# Side-chain replacements in a minibinder against an HsdR N-terminal domain protein

The starting design is a 92-residue minibinder that lays its fourth strand along its target, a type I restriction enzyme HsdR N-terminal domain-containing protein from Bacteroidota. Nothing here is assayed: all structures and effects on binding are model predictions.

Target sequence: MQKLNLPEYGFRVKVNPAGRFVLDIFRRKYVLFTPEEEVRQRFAWFLAREMGYPASLMMTEQSLKLNEMTWRCDILVHKPAGFPAVLVECKAPGVRITRETFDQVARYNLVFRVRYLMVTNGLSHYCCRVDFGLQKVVFLEEIPSYDSLE

Starting design: GKYKVRVRYRYKDDPEYPFDKFVEVGDDLEEFLKVTDDIIDEVFDSLEDGVKFKMRIMIEEPDGEKFYINFYGEASDEAKENTKQAVRDFLQ

This is the structural model for those sequences.
């Protein structure tokens, strides 16, 4: 696997004839350990261990549903009140992140209205805050800590 | 307007920024990428091996749009090249 620009964490890995699997503590099951899955797992652990995100409020590979629309989210973080506050899109390290990446995420978010959007391919990491009144996204200087989320 | 770049890093758990460099470059993308590469080289030349760091790259394009790219981890030649490539991928 390519070296990532994220801290290494001690993941539990299982190997069998079907492949390599990693324990996803958020889904409580082993999942196929692909390059994209490594990014998802490392970024989720980064948020939890380094940025103060409560693991109990984080979900991986979850769908948001509203008015018959579905958005499959790589990582979803809720506020204690239960509404979604942060959505993370994870890409494999070989996938470029461009401005068009954010246009796609923003279009889905017109419906689901999550305030904080993050994108990572494990090599570079971005966070935007959505201003729904001005219908624009603002790139944040850093990935915010959980306590700084409005 | 001008391309502008600011690169700064700090070590994990240390609020001080031992590196913080800001440069304005004209409106030529290739010149901007060259300048940015040089700054990234300076960062990785100054980083302590085996120590976790956080790095931020702010890019302002000639039209005034600002972007922030974050990098976390430890210094390595691979991390340096990945950083340079990420900037190129975002701007091109």
């Amino acid at each position: 696997m390519q070296k990532l620009n994220l801290p290494e964490y001690g993941f539990r890995v299982k190997v069998n004839p079907a492949g390599r699997f990693v324990l996803d503590i958020f889904r409580r099951k082993y999942v196929l350990f692909t390059p994209e899955e490594e990014v998802r797992q490392r970024f989720a652990w980064f948020l939890a261990r380094e940025m103060g995100y409560p693991a109990s409020l984080m979900m991986t590979e979850q769908s948001l549903k509203l008015n018959e629309m579905t958005w499959r989210c790589d990582i979803l973080v809720h506020k204690p009140a239960g509404f979604p506050a942060v959505l993370v899109e994870c890409k494999a390290p070989g996938v470029r992140i461009t401005r068009e990446t954010f246009d796609q995420v923003a279009r889905y978010n017109l419906v689901f209205r999550v305030r904080y959007l993050m994108v990572t391919n494990g090599l570079s990491h971005y966070c935007c805050r959505v201003d729904f009144g001005l219908q624009k996204v603002v790139f944040l200087e850093e990935i915010p800590s959980y306590d700084s989320l409005e | 307007g001008k391309y502008k770049v600011r690169v700064r890093y700090r070590y994990k758990d240390d609020p001080e920024y031992p590196f913080d460099k800001f440069v304005e470059v004209g409106d030529d993308l290739e010149e901007f990428l060259k300048v940015t590469d040089d700054i990234i080289d300076e960062v990785f030349d100054s980083l302590e091996d085996g120590v976790k760091f956080k790095m931020r790259i702010m890019i302002e394009e000639p039209d005034g749009e600002k972007f922030y790219i974050n990098f976390y981890g430890e210094a390595s030649d691979e991390a340096k090249e990945n950083t340079k490539q990420a900037v190129r991928d975002f701007l091109q």

Binder strand 4 spans target F139 to I143 and L123 to Y126, with backbone hydrogen bonds from binder N70 to target H125 and from binder Y72 to target L6. On binder helix 2, F90 rests against target T98, R99, F102, Y126 and F139. Salt bridges join binder R8 and R56 to target E141, binder K12 to target E50, binder E61 to target R99, and binder D89 to target R96.

Each variant is compared with the parent, the best design up to that point. All replacements are in the binder.

## N70L

What N70L does is strengthen predicted binding greatly. The strand 4 asparagine packs only against target H125. Leucine keeps that contact and the backbone hydrogen bond, and also reaches target E141, E142 and I143. Its branched, nonpolar side chain probably fills this space better than a polar amide. Elsewhere, binder E74 gains a salt bridge to target K3. This variant becomes the parent.

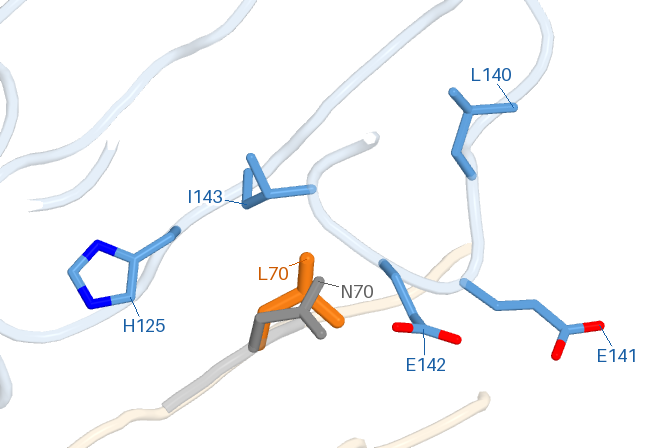
N70L beside target H125 and L140 to I143, with the old side chain gray, the new one orange and target residues blue. In every panel, a dashed line is a polar contact in that particular model; the text goes by what most predictions agree on, which may be fewer bonds.

## F67Y+A86R

F67Y+A86R is annotated as affinity-neutral in the prediction. On strand 4, tyrosine meets target R99 and F139 just as phenylalanine does. On helix 2, A86 only grazes target S124 and Y126, whereas arginine lies against L123 and S124. Other new contacts, including a salt bridge from binder E65 to target K136, bring no net benefit, and the parent stays.

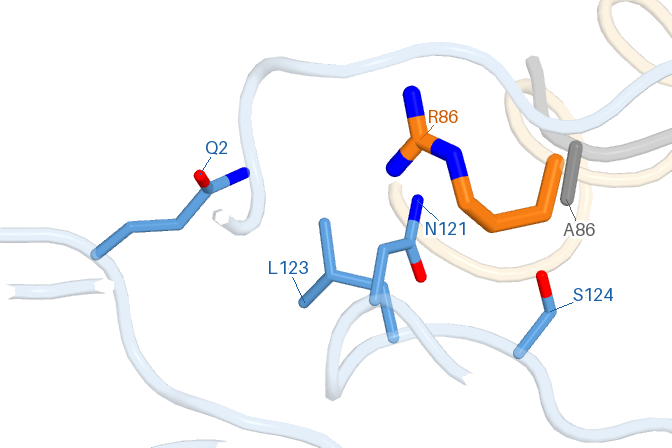
A86R with target Q2, N121, L123 and S124.

## R56K+F67M

When R56K+F67M is introduced, predicted binding holds steady. Lysine preserves the positive charge on strand 3 and the salt bridge to target E141. Methionine at 67 keeps target F139 and trades R99 for Y126, suggesting that a flexible hydrophobic chain can stand in for the ring. Neither is retained.

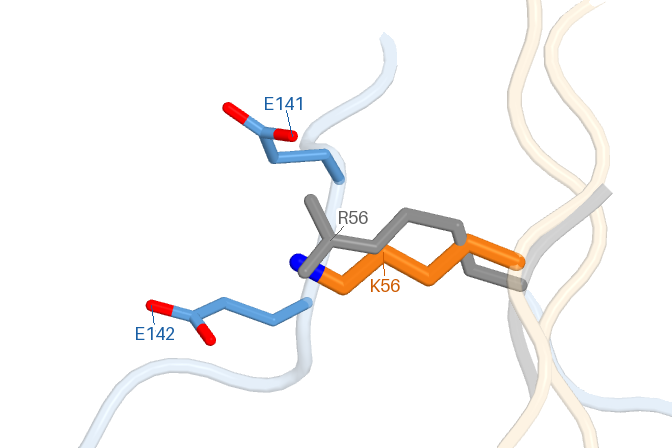
R56K with target E141 and E142.

## Y72F

Y72F leaves predicted binding essentially as it was. Either ring on strand 4 packs against target F46, H125 and I143, so the hydroxyl appears dispensable. The backbone hydrogen bond to target L6 disappears without evident cost. The parent keeps tyrosine.

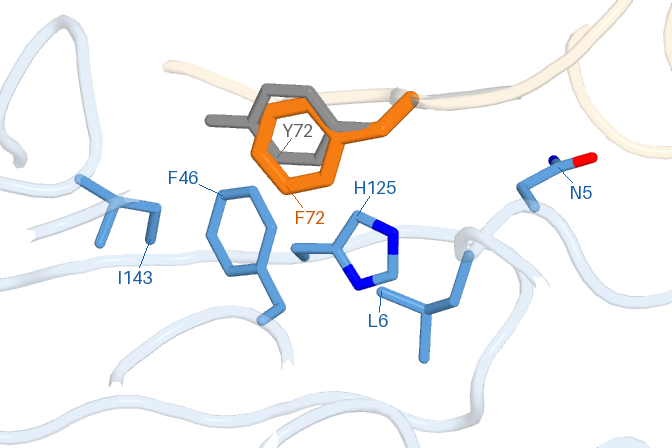
Y72F with target N5, L6, F46, H125 and I143.

## E78A

E78A is classed as neutral for computed affinity. This helix 2 glutamate only brushes target Q2 and K3, so there is probably little to lose when alanine makes no lasting contact. Binder Y72 gains a hydrogen bond to the target I143 backbone, but the parent is unchanged.

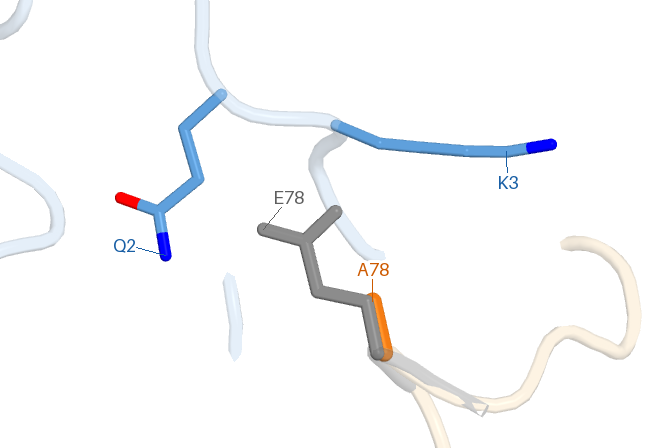
E78A with target Q2 and K3.

## A79M+L91F

With A79M+L91F in the parent, predicted binding improves. Both sit on helix 2. Alanine scarcely reaches target N5, while the longer methionine packs against it. Position 91 merely skims target R99 with either side chain. The methionine contact is a plausible explanation, though neither replacement is tested alone. Both are carried forward.

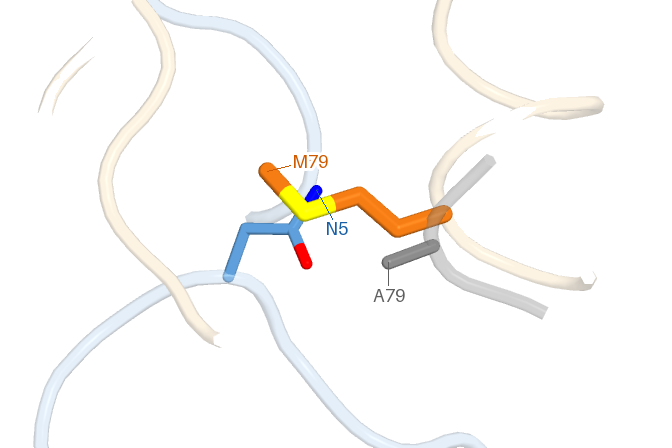
A79M with target N5.

## F67Y+F91L

The effect of F67Y+F91L is to boost predicted binding. Either ring at 67 rests on target F139, and the restored leucine at 91 is as marginal to target R99 as phenylalanine. These contacts do not explain the gain, and F67Y brought none when paired earlier with A86R. The new parent carries L70, M79 and Y67.

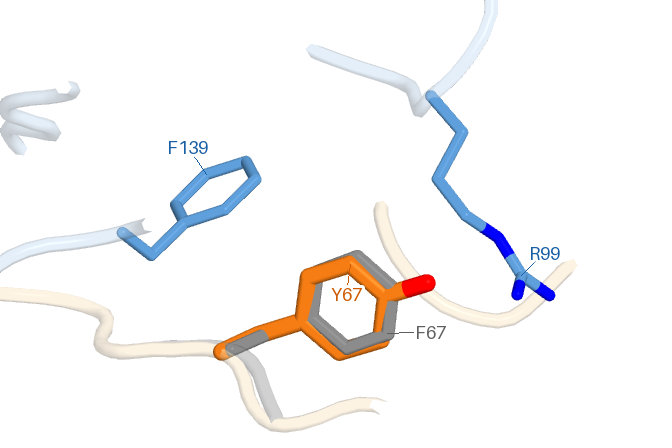
F67Y with target R99 and F139.

## Y72F+F90L

The predicted annotation for Y72F+F90L is affinity-neutral. F72 keeps target F46 and H125 but loses I143. The smaller leucine at 90 gives up packing against target R99, F102, Y126 and F139, retaining only a backbone hydrogen bond to R99. The contacts leave this tolerance unexplained. The parent stands.

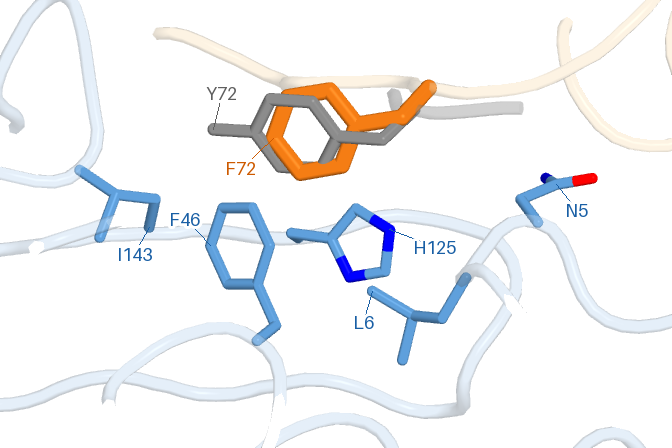
Y72F, from the variant with F90L, with target N5, L6, F46, H125 and I143.

## R56T+Y72F

On introducing R56T+Y72F, modelled binding stays about level. Uncharged threonine still touches target E141 but cannot form the salt bridge, and F72 again loses target I143. The charge pair seems to add little, perhaps because water competes for it. Neither replacement is kept.

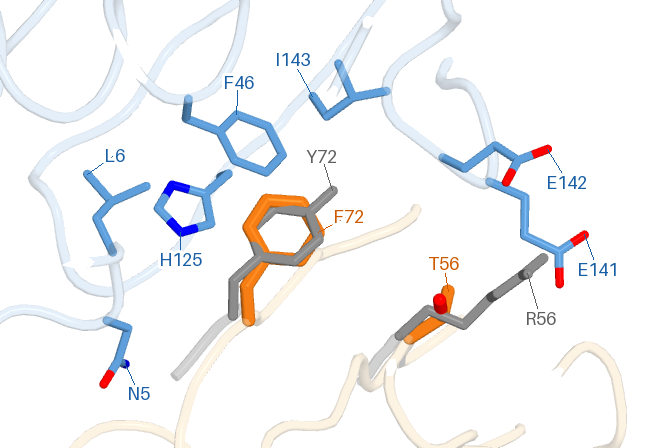
R56T and Y72F with target N5, L6, F46, H125 and E141 to I143.

## Y72F

Applied alone to the current parent, Y72F makes no real difference to predicted binding. The ring keeps target F46, H125 and I143, again suggesting that the hydroxyl is optional. Tyrosine remains.

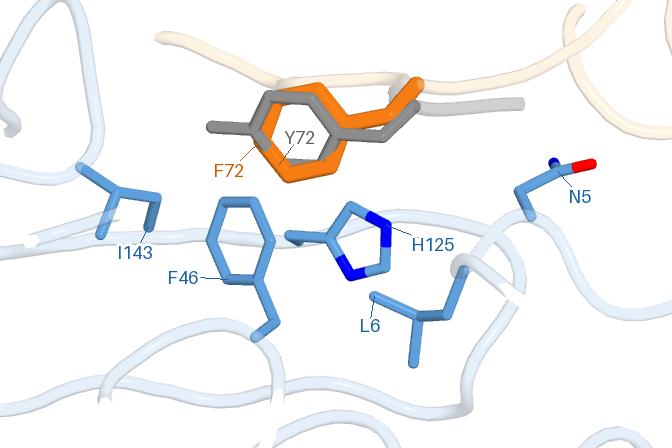
Y72F with target N5, L6, F46, H125 and I143.

## K12I+N82L

K12I+N82L is annotated as reducing predicted affinity. Isoleucine removes the salt bridge from loop position 12 to target E50 and makes no stable contact in return. On helix 2, N82 lightly touches target Q2 and L123, whereas leucine packs on L123. Binder Y67 also picks up target R99. The lost charge pair may outweigh the added packing, but the two replacements are not separated. Both are discarded.

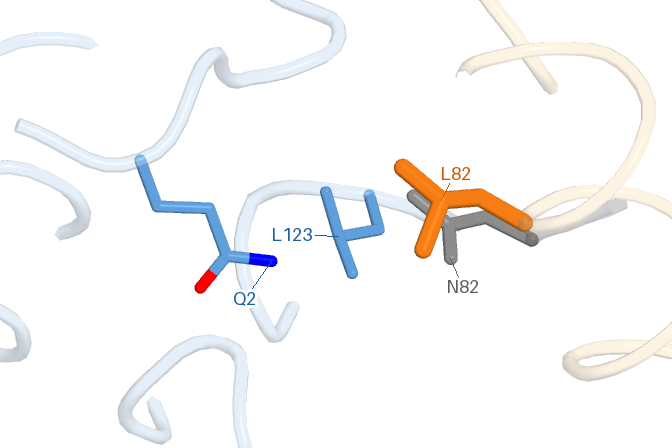
N82L with target Q2 and L123.

## P18A+Y72F

When the parent receives P18A+Y72F, predicted binding holds. Loop position 18 has no persistent target contact as proline or alanine, and F72 keeps target F46, H125 and I143. The variant is not adopted.

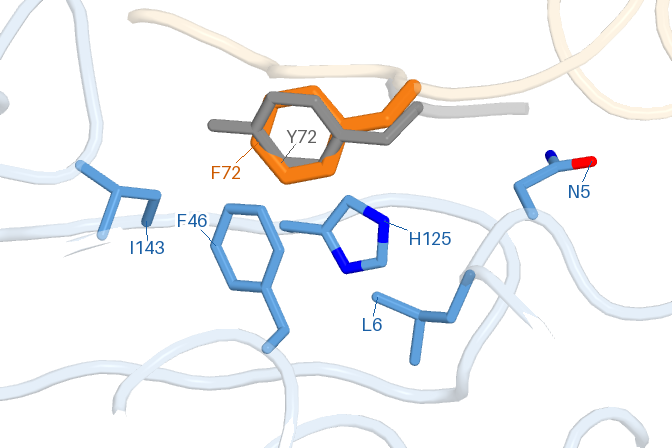
Y72F, from the variant with P18A, with target N5, L6, F46, H125 and I143.

## L70N

What L70N does is weaken predicted binding. Asparagine keeps the backbone pairing and packing with target H125, and adds a hydrogen bond to the target E141 backbone. That bond apparently cannot make up for leucine's packing against E141, E142 and I143. This single reversion supports a nonpolar side chain here, and L70 stays.

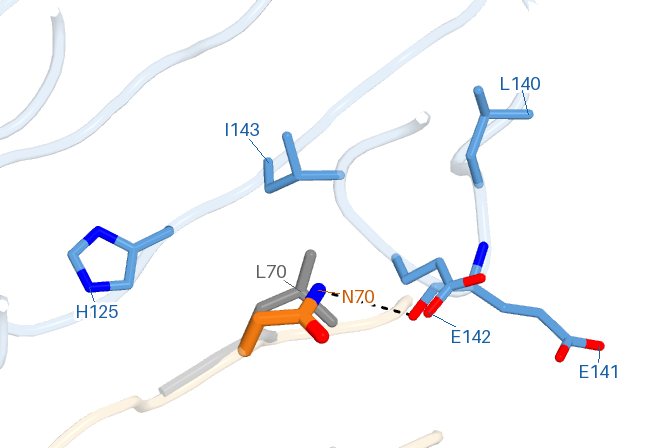
L70N with target H125 and L140 to I143.

## F90L

F90L alone is rated affinity-neutral by the model. Leucine again keeps the backbone hydrogen bond to target R99 while shedding the ring's packing on R99, F102, Y126 and F139. That packing evidently matters less than its extent suggests. The parent retains F90.

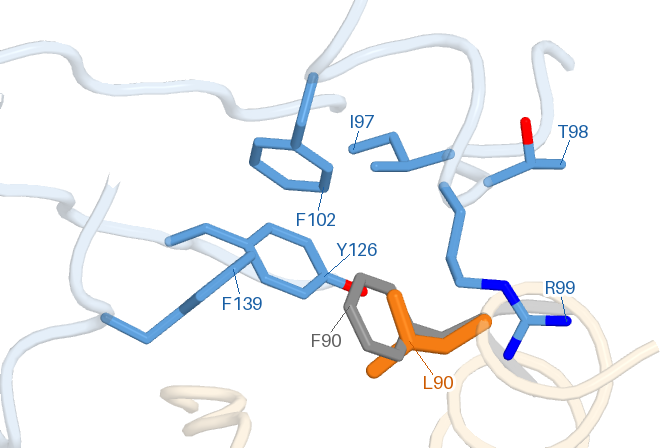
F90L with target I97, T98, R99, F102, Y126 and F139.

## Y72F+N82S

With Y72F+N82S, predicted binding remains much the same. F72 preserves the ring contacts, and serine swaps faint contact with target Q2 and L123 for equally faint contact with N5. Position 82 thus seems not to require asparagine. The parent is kept.

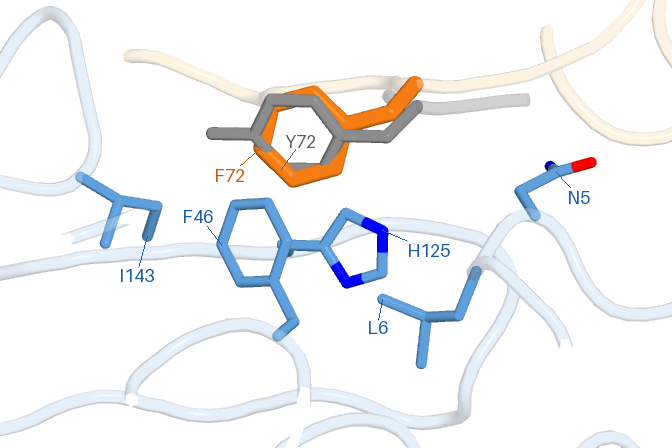
Y72F, from the variant with N82S, with target N5, L6, F46, H125 and I143.

## E48P+Y72F

E48P+Y72F leaves expected binding where it was. Neither glutamate nor the more rigid proline engages the target from loop position 48, and F72 still meets target F46, H125 and I143. Neither replacement goes forward.

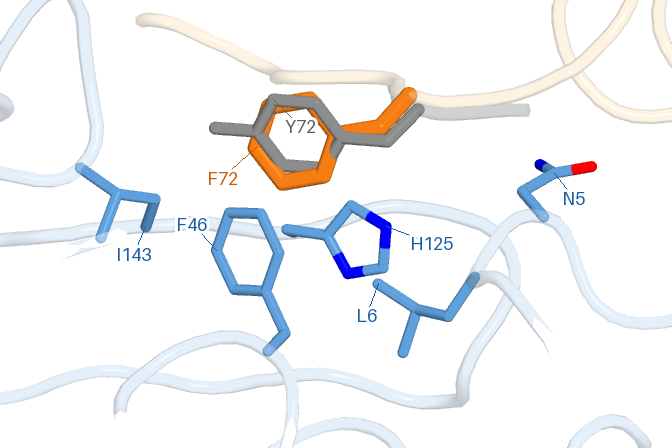
Y72F, from the variant with E48P, with target N5, L6, F46, H125 and I143.

## Y67F+L70N

Y67F+L70N is annotated as strongly affinity-reducing in the prediction. F67 still rests on target F139, but N70 loses target E141, E142 and I143. New contacts from binder E65, I69 and F71 to target R99, S124 and L123, respectively, do not compensate. The drop exceeds that of L70N alone, hinting that Y67 helps, although its own contacts do not show how. The parent is unchanged.

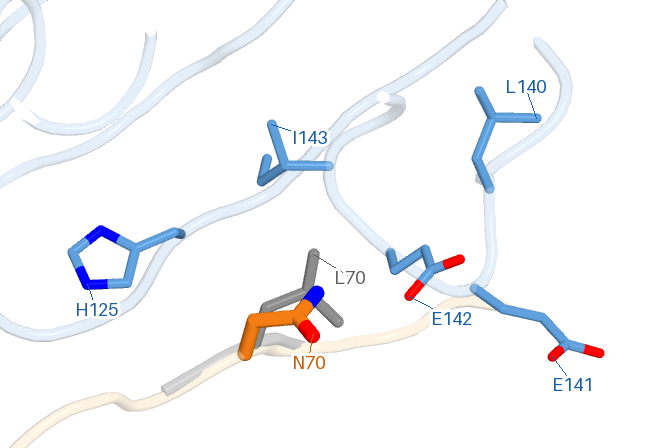
L70N, from the variant with Y67F, with target H125 and L140 to I143.

## Resulting design and target preferences

The best design carries F67Y+N70L+A79M. It is predicted to bind far better than the start, with a confidently modelled interface.

Final design: GKYKVRVRYRYKDDPEYPFDKFVEVGDDLEEFLKVTDDIIDEVFDSLEDGVKFKMRIMIEEPDGEKYYILFYGEASDEMKENTKQAVRDFLQ

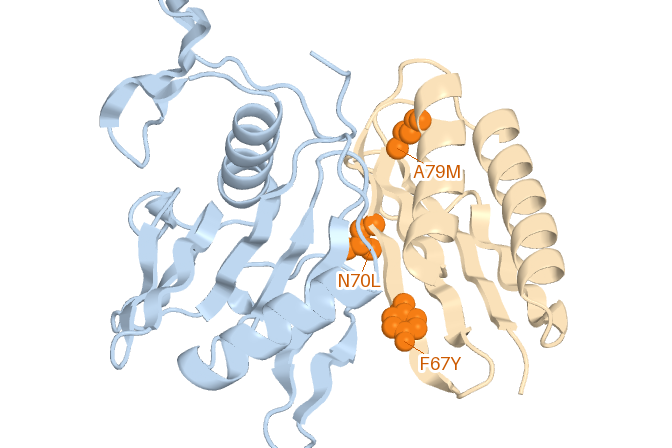
The whole final complex, target pale blue and binder pale orange, with side chains that differ from the start as orange spheres.

The predictions favor an interface carried by binder strand 4. The clearest preference is for leucine at 70, paired through its backbone with target H125 and packed against E141 to I143. Around it, Y68 covers target F139 to E141, and either tyrosine or phenylalanine at 72 suits target F46 and H125. Tyrosine at 67 against target F139 and methionine at 79 against target N5 are also favored, though their gains come from paired replacements.

The models tolerate leucine at 90, lysine or threonine at 56, alanine at 78 and serine at 82. They argue against asparagine at 70 and against combining K12I with N82L, so keeping a positive residue opposite target E50 is the cautious choice.